# Antibody side chains at the surface of an Ecp2 domain protein

The target is an Ecp2 effector protein domain-containing protein from the fungal order Xylariales. Its binding site consists mostly of helices, with neighboring loops and strands, and mixes nonpolar and charged side chains. The binder is an antibody Fv. All structures and binding effects here are computed, and none has been tested by experiment.

Target sequence, possibly one domain of the full protein: MKAVSLLAFVSPILAVAVRRESVGGPIPDDDIKVLCGAPPNFPDSDYPALDYSYPIGLLLDGGSRKLHVDAGPANCKQAACNSGGGAGVFVCNDQHNGVDLLLTDIAWFAQRVYDKCKHRLADGTDHVQKGQAFNPDNWNVILTDVGSTCTAST

Starting antibody: VH: QVQLVQSGAEVKKPGASVKVSCKASGYTFTKYSMHWVRQAPGQGLEWMGYIRPPIFYENYHQNFKDRVTMTRDTSISTAYMELSRLRSDDTAVYYCARTNSPRRRNRAMGPWGQGTTVTVSS VL: DIVMSQSPSSLSASVGDRVTITCKSSQSLSDSDGDDNYLAWYQQKPGKSPKLLIYWASTRASGVPDRFSGSGSGTDFTLTISSLQPEDFATYYCQQVDIGLTFGQGTKLEIK

Predicted structure:
Amino acid sequence: MKAVSLLAFVSPILAVAVRRESVGGPIPDDDIKVLCGAPPNFPDSDYPALDYSYPIGLLLDGGSRKLHVDAGPANCKQAACNSGGGAGVFVCNDQHNGVDLLLTDIAWFAQRVYDKCKHRLADGTDHVQKGQAFNPDNWNVILTDVGSTCTAST
Amino acid sequence: QVQLVQSGAEVKKPGASVKVSCKASGYTFTKYSMHWVRQAPGQGLEWMGYIRPPIFYENYHQNFKDRVTMTRDTSISTAYMELSRLRSDDTAVYYCARTNSPRRRNRAMGPWGQGTTVTVSS
Amino acid sequence: DIVMSQSPSSLSASVGDRVTITCKSSQSLSDSDGDDNYLAWYQQKPGKSPKLLIYWASTRASGVPDRFSGSGSGTDFTLTISSLQPEDFATYYCQQVDIGLTFGQGTKLEIK
């Protein structure tokens, strides 16, 4: 039995894949748990996929900036949204301490919800169902409706 | 071998528009962001904006956001930059540049296209 | 915008010299948790496109000779050429890649 397959399971995120882009928070895309239609206590939504381009783009442009979310459980903040509301990104903290999360890491998880919960309607347009992606450090990202006003400071 | 080949030199009148193309080869076009940078004669480099691959999001520098449009056609691996309402101080060499890495946080630029000279004169 | 200031604006040096170019940002380019510095260095020869030398402040891009090194953190960054070669006479730019993507004004390195 060769050790090469075992090293492949050690994840490229470890010290070998040392650049901050891969170390700053993301786990392999396929290992991010995503639930479409979740969570039940957030508004259901099925926005056009293009409506998520701006809020996810703002987070991707985040550079070294971080979002603070107070201690949980279930303490949530709007991370990014369109200026008129609608489609947006929430972060929820389930840790017993506050967290400071890179905007680009939030974007990584938002992208996973986008990719996994995107579907095509009969008219040929893509929509993204409400969805939730989980970080193993007990915080999560939700794509859904933020209402009529964006309260995110991004 | 990665290459970015830009369209040829342009001469324009003030008030016109210019659309510069950048044809990419030697890599998976849709995995990397494309930046546009200009350089006026004898001057430094000025970042204009870029587009990102996983979501077609454009981010333009404030100085250009009302006049610039950046697009791409993935079927021919080509990026475009269009600048409207040209004025004489838009005379410059315009470069396309790919991100160094497909990874989102690594936004350093290379490889670069050869540049397109745009001259705006009355 | 994050303002990037390079110094000197120009310098003259001889082949074999050690050269240092500095770049200062109007705000920190460091990640608060650690080692990431959102800064790149470029070389540009007359009539040519820029070439990436250094990214993340200190990582050499592929194919860049060992004589080029980058250092610094926070707001203060340095490009060092340990022993100038004839092909190193060029203009050098720093760029912040944190918020927006602004270049320094450039440093022209000329043969003495």
């Amino acid at each position: 039995m060769k050790a090469v397959s075992l090293l492949a399971f050690v994840s490229p995120i470890l010290a070998v894949a040392v650049r901050r882009e891969s170390v700053g928070g993301p786990i392999p895309d396929d290992d991010i748990k995503v639930l479409c239609g979740a969570p039940p206590n957030f508004p259901d939504s099925d926005y056009p996929a293009l409506d998520y381009s701006y809020p996810i783009g703002l987070l991707l442009d985040g550079g070294s900036r971080k979002l603070h979310v107070d201690a949980g459980p279930a303490n949530c903040k709007q991370a990014a949204c369109n200026s008129g509301g609608g489609a947006g990104v929430f972060v929820c903290n389930d840790q017993h301490n506050g967290v400071d999360l890179l905007l680009t890491d939030i974007a990584w998880f938002a992208q996973r919800v986008y990719d996994k919960c995107k579907h095509r309607l009969a008219d040929g347009t893509d929509h993204v169902q409400k969805g939730q992606a989980f970080n193993p450090d007990n915080w999560n990202v939700i794509l859904t409706d933020v209402g009529s006003t964006c309260t995110a400071s991004t | 071998q990665v290459q970015l080949v830009q369209s040829g030199a342009e001469v324009k009148k003030p008030g016109a528009s210019v659309k510069v193309s950048c044809k990419a080869s030697g890599y998976t076009f849709t995995k990397y962001s494309m930046h546009w940078v200009r350089q006026a004669p004898g001057q430094g480099l000025e970042w204009m904006g870029y587009i990102r691959p996983p979501i077609f999001y454009e981010n333009y520098h404030q100085n250009f956001k009302d006049r610039v449009t950046m697009t791409r056609d993935t079927s021919i691996s080509t990026a475009y930059m269009e600048l409207s309402r040209l004025r004489s101080d838009d005379t410059a060499v315009y470069y396309c540049a790919r991100t160094n890495s497909p990874r989102r946080r690594n936004r350093a630029m290379g490889p670069w296209g050869q540049g397109t000279t745009v001259t705006v004169s009355s | 915008d994050i303002v990037m200031s390079q110094s000197p604006s120009s310098l003259s040096a001889s082949v074999g010299d050690r050269v240092t170019i500095t770049c200062k940002s109007s705000q920190s380019l460091s990640d608060s948790d650690g080692d990431d510095n959102y800064l790149a260095w470029y070389q540009q020869k007359p009539g040519k496109s820029p070439k990436l030398l250094i990214y993340w402040a200190s990582t050499r891009a592929s194919g860049v000779p060992d004589r080029f090194s980058g250092s610094g953190s926070g707001t203060d960054f340095t490009l060092t050429i340990s022993s100038l070669q004839p092909e190193d006479f060029a203009t050098y730019y720093c760029q912040q890649v944190d918020i927006g993507l602004t270049f320094g004004q450039g440093t022209k390195l000329e043969i003495k």

Numbering runs sequentially along each chain. Every round makes a replacement in the baseline, the best design so far.

## 1. Heavy-chain R103G

Heavy-chain R103, in CDR-H3, rests against target E21 and hydrogen-bonds to target S22. What happens when glycine removes this side chain?

Predicted binding is improved, and R103G enters the baseline. Glycine makes no consistent target contact in this model, so new contacts do not explain the gain. Accommodating a long, positively charged side chain here may cost more than its interactions return.

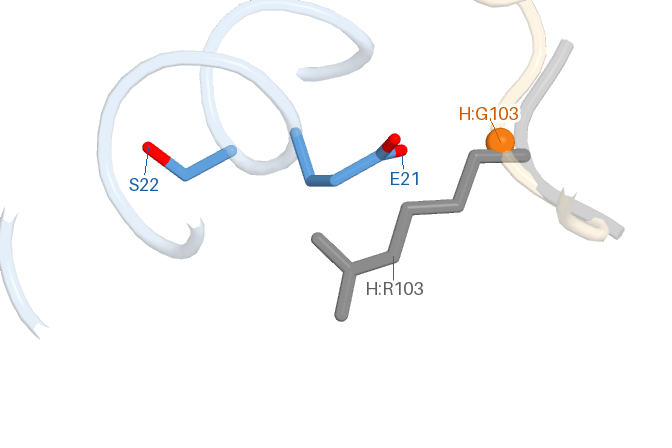
Heavy-chain R103G beside target E21 and S22, with the old side chain gray, the new residue orange and target residues blue. Each close-up shows one of several predicted models, with close polar atoms joined by dashes; some don't hold up in repeat predictions, and the text doesn't count them.

## 2. Heavy-chain R52F

In CDR-H2, heavy-chain R52 lies against target L60 and forms a salt bridge with target D61. How does an uncharged phenylalanine compare?

The replacement is predicted to stabilize the complex greatly and is carried forward. F52 gives up the salt bridge and contacts target L60 and Q111. Its ring probably suits the nonpolar leucine better, while target D61 still has hydrogen-bond partners in heavy-chain Y50 and N59.

Shifts elsewhere may contribute. Heavy-chain I55 trades packing against target S53 for a backbone hydrogen bond to it, and heavy-chain F56 meets target L50. Heavy-chain R105 leaves target T104 and forms a salt bridge with target D105, while heavy-chain P54 loses contact with target Q111.

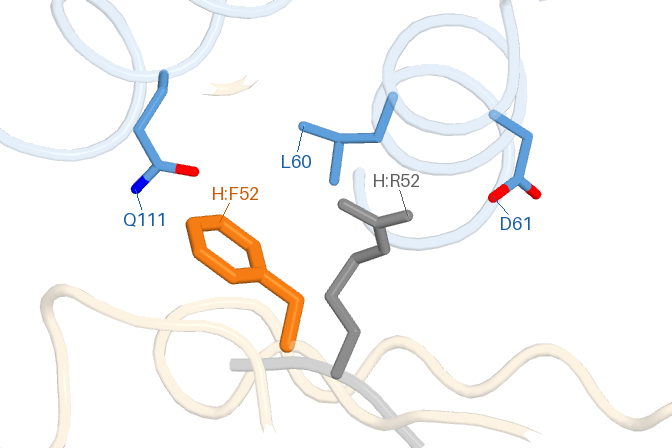
Heavy-chain R52F with target L60, D61 and Q111.

## 3. Heavy-chain S101N

Heavy-chain S101, in CDR-H3, only grazes target G24. Does the larger polar side chain of asparagine make a difference?

Predicted binding is essentially unchanged, so the baseline keeps serine. N101 brushes target V23 instead, and neither residue appears engaged enough to matter.

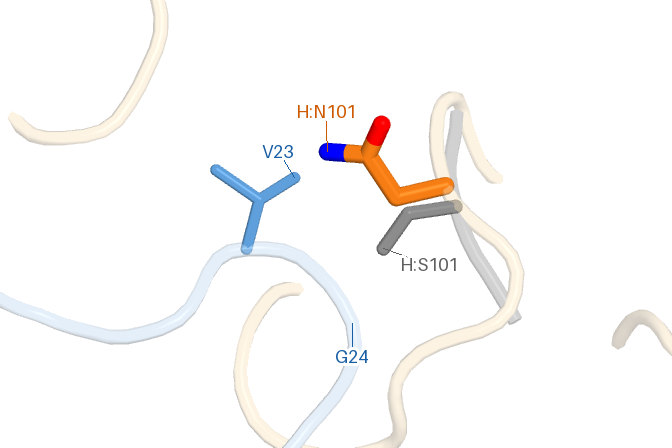
Heavy-chain S101N near target V23 and G24.

## 4. Heavy-chain R104Y

Heavy-chain R104, also in CDR-H3, lies across target L60, T104 and W108. What follows when tyrosine takes its place?

Tyrosine is predicted to stabilize the complex and joins the baseline. It sits against target L60, A107, W108 and Q111, and its backbone hydrogen-bonds to that of target G24. Nearby, heavy-chain I55 regains its packing against target S53, while heavy-chain F52 loses target Q111. A broad aromatic ring likely covers this largely nonpolar patch better than a flexible, charged arginine.

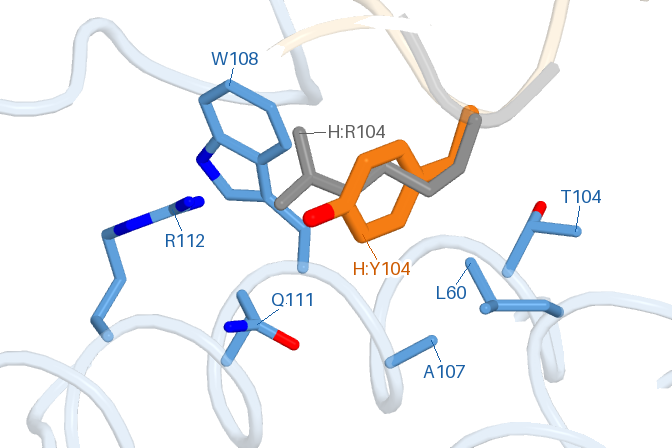
Heavy-chain R104Y among target L60, T104, A107, W108 and Q111.

## 5. Heavy-chain G103D

In the current baseline, heavy-chain G103 shares a backbone-to-backbone hydrogen bond with target G24. What does an acidic side chain do here?

Predicted binding stays about the same, and glycine remains. D103 leans on target P26 in place of that bond. Heavy-chain F52 recovers contact with target Q111, and heavy-chain Y104 gains a hydrogen bond to target R112. The gains and the loss may roughly cancel.

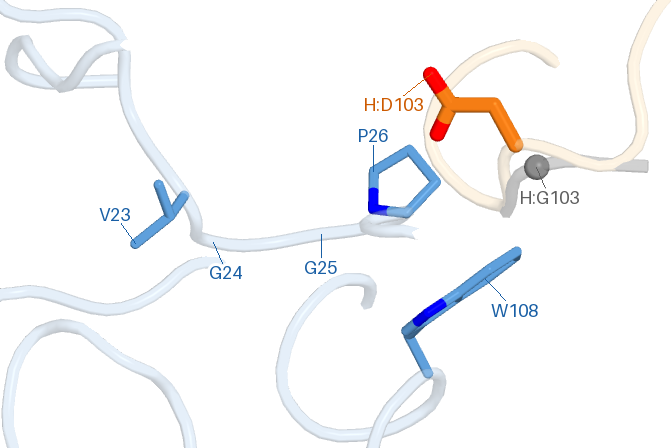
Heavy-chain G103D with target G24, G25, P26 and W108.

## 6. Light-chain S32D

Light-chain S32, in CDR-L1, hydrogen-bonds to target K66. How does aspartate fare beside this lysine?

There is no clear change in predicted binding, and serine is retained. D32 finds no lasting target contact, and heavy-chain Y50 loses its packing against target D61. Light-chain D31 and D33 already form salt bridges with target K66, which may leave little for another acid to add.

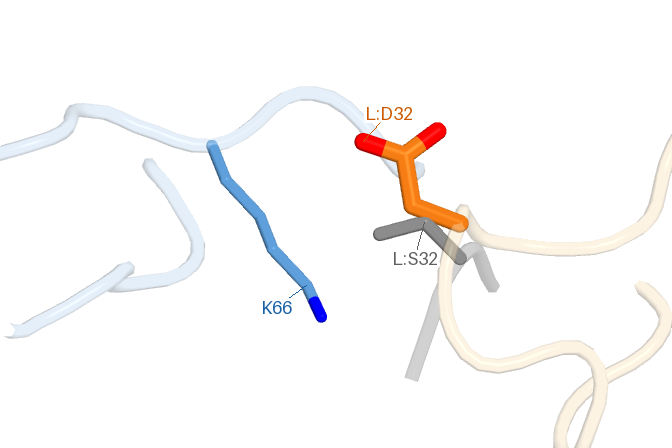
Light-chain S32D beside target K66.

## 7. Heavy-chain I55P

Heavy-chain I55, in CDR-H2, nestles against target S53, I56 and Y114, and its backbone hydrogen-bonds to S53. What is the effect of proline?

This replacement is predicted to destabilize the complex, so isoleucine stays. P55 touches the same target residues but loses the hydrogen bond. Heavy-chain F56 now makes a backbone hydrogen bond to target S53 and loses contact with target L50.

Heavy-chain Y104 gains contact with target T104, and light-chain W56 a hydrogen bond to target E21, apparently without making up the difference. Proline lacks a backbone NH and restricts backbone geometry, which plausibly disturbs the loop's fit against the helix.

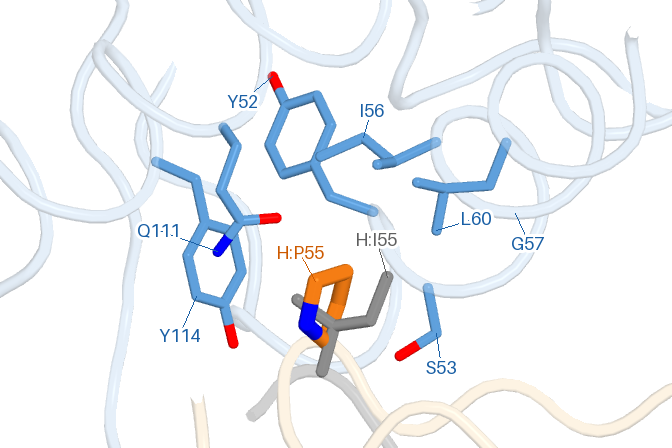
Heavy-chain I55P with target S53, I56, L60 and Y114.

## 8. Heavy-chain G103F

Heavy-chain G103 meets target G24 through a backbone hydrogen bond. How does the position respond to a bulky phenylalanine?

Predicted binding is about level with the baseline, which keeps glycine. F103 spreads over target E21, G24, G25 and P26 without the backbone bond. Since glycine, aspartate and phenylalanine fare alike, the gain in round 1 probably reflects removal of arginine more than a need for a small residue.

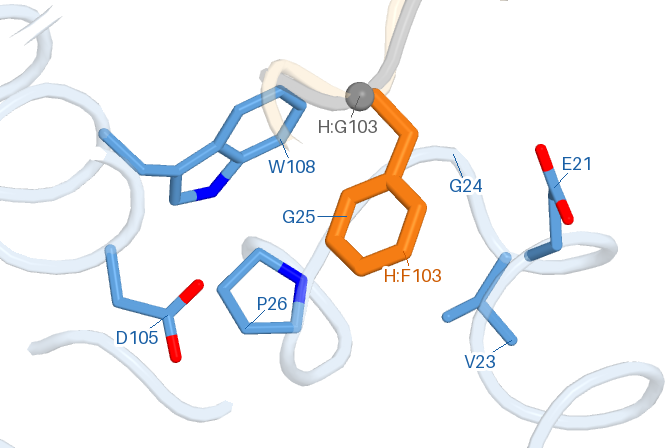
Heavy-chain G103F alongside target E21, G24, G25 and P26.

## 9. Light-chain T59K

Light-chain T59, in CDR-L2, has only a glancing contact with target R20. What comes of a longer, positively charged lysine?

The replacement leaves predicted binding much as it was and is not kept. K59 just reaches target E21, with no persistent salt bridge. The position seems too peripheral for the opposite charges to pair firmly.

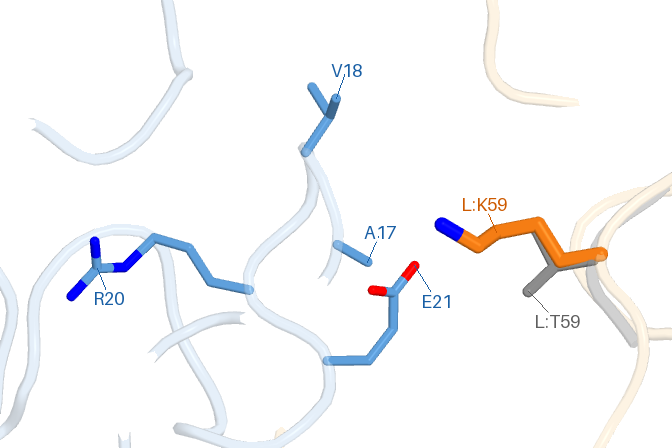
Light-chain T59K near target A17, V18, R20 and E21.

## 10. Light-chain D35W

Light-chain D35, in CDR-L1, has no regular partner on the target. Does a large tryptophan change the picture?

Predicted binding is effectively unchanged, and aspartate stays. W35 only skims target R20, suggesting that little of its ring is buried against the target.

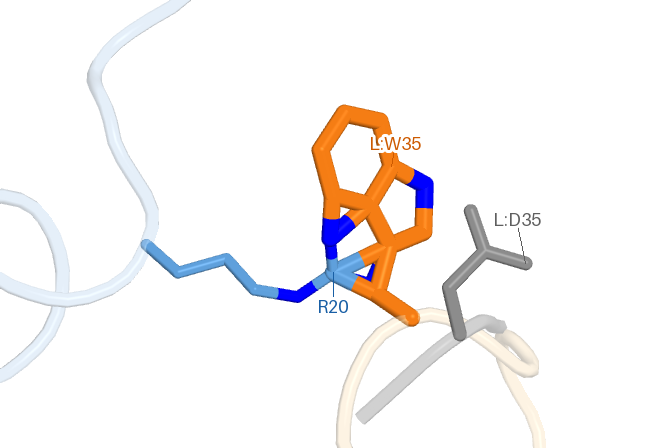
Light-chain D35W near target R20.

## 11. Light-chain Y55F

Light-chain Y55, a framework residue, lies against target E21 and hydrogen-bonds to it. What happens when phenylalanine removes the hydroxyl group?

The complex is predicted to be about as stable as before, and the baseline retains tyrosine. F55 loses the hydrogen bond and keeps only faint contact with target E21, while light-chain D33 gains packing against target K66. The lost bond may be worth little because water can also satisfy the glutamate.

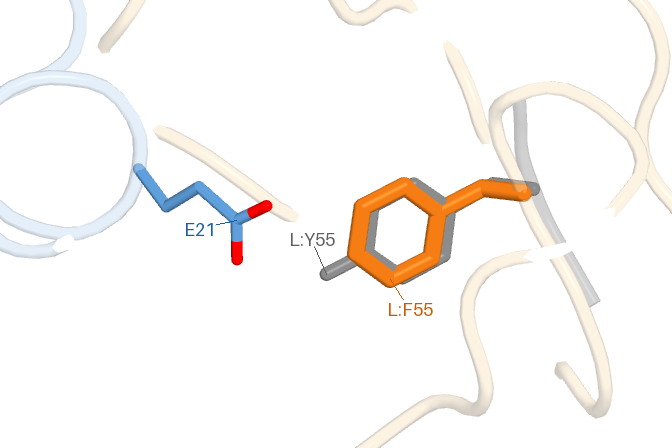
Light-chain Y55F beside target E21.

## 12. Light-chain D36Y

Light-chain D36, in CDR-L1, forms a salt bridge with target R20. How does tyrosine perform in its place?

Predicted binding hardly moves, so the baseline stands. Y36 lightly brushes target R20 and E21, and heavy-chain F52 regains contact with target Q111. The salt bridge appears dispensable, perhaps because pairing the charges barely repays the cost of taking them from water.

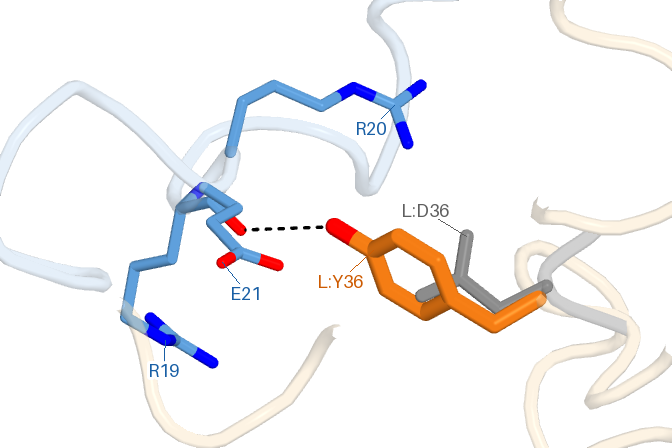
Light-chain D36Y with target R19, R20 and E21.

## 13. Light-chain R60K

Light-chain R60, in CDR-L2, makes no sustained contact with the target. Does exchanging it for lysine matter?

Predicted binding remains about the same, and arginine is kept. K60 also stays clear of the target, so this charge-preserving replacement probably leaves the interface undisturbed.

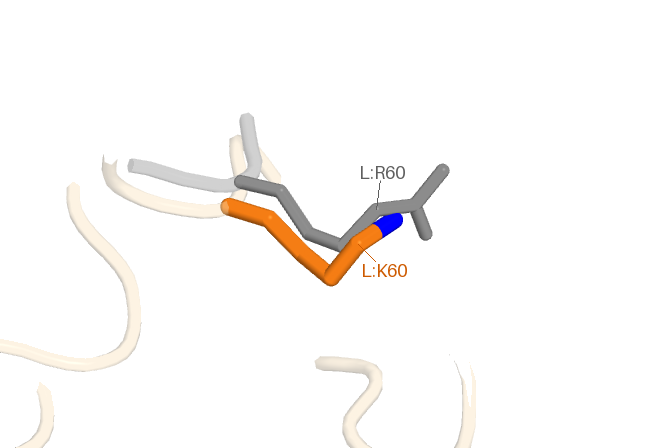
Light-chain R60K, with no target residue close enough to be drawn.

## 14. Heavy-chain R105S

Heavy-chain R105, in CDR-H3, rests on target L102 and forms a salt bridge with target D105. What results from shortening it to serine?

The replacement is roughly neutral for predicted binding and is not adopted. S105 loses those interactions and only grazes target R20 and T104, while heavy-chain F52 picks up target Q111. Either the arginine contributes little overall, or small adjustments may offset its loss.

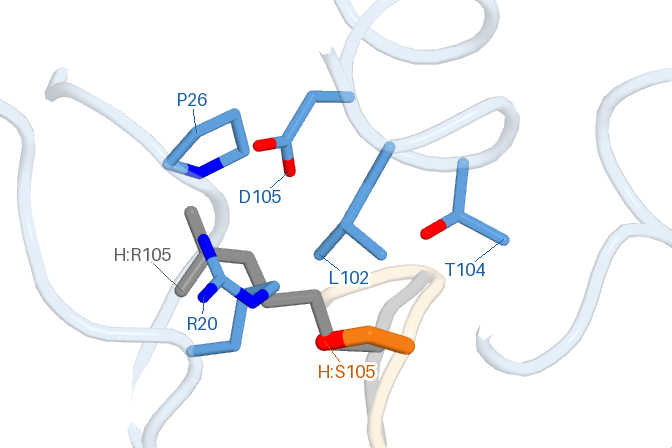
Heavy-chain R105S with target R20, L102, T104 and D105.

## The resulting design and what the target wants

The best design carries heavy-chain R52F+R103G+R104Y with the original light chain. Its predicted binding is greatly improved over the start, and its interface is modeled with confidence.

Final antibody: VH: QVQLVQSGAEVKKPGASVKVSCKASGYTFTKYSMHWVRQAPGQGLEWMGYIFPPIFYENYHQNFKDRVTMTRDTSISTAYMELSRLRSDDTAVYYCARTNSPGYRNRAMGPWGQGTTVTVSS VL: DIVMSQSPSSLSASVGDRVTITCKSSQSLSDSDGDDNYLAWYQQKPGKSPKLLIYWASTRASGVPDRFSGSGSGTDFTLTISSLQPEDFATYYCQQVDIGLTFGQGTKLEIK

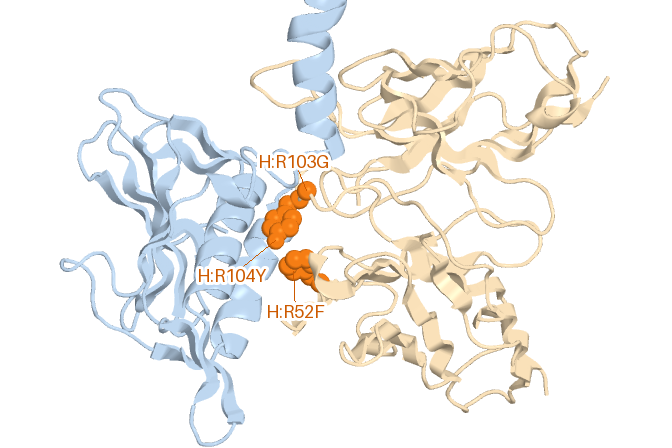
The whole final complex, with the target pale blue, the antibody pale orange and side chains that differ from the start as orange spheres.

The predictions favor aromatic side chains over arginine on the target's helical face: phenylalanine at heavy-chain 52 against target L60, and tyrosine at heavy-chain 104 across target L60, A107, W108 and Q111. At heavy-chain 55 they favor isoleucine, which combines nonpolar packing with a backbone hydrogen bond to target S53. Heavy-chain 103 accepts glycine, aspartate or phenylalanine.

Polar contacts surround this core in the model. Heavy-chain Y50, Y57 and N59 hydrogen-bond to target D61, light-chain D31 and D33 pair with target K66, and light-chain Y38, D98 and I99 meet the target loop from G63 to R65. These positions are never varied, so their individual worth is unknown.

The predictions argue against arginine at heavy-chain 52, 103 and 104, and against proline at heavy-chain 55. They show little return from the charge or bulk added at the edges of the site, and favor nonpolar coverage around target L60 and W108 with the CDR-H2 backbone fit preserved.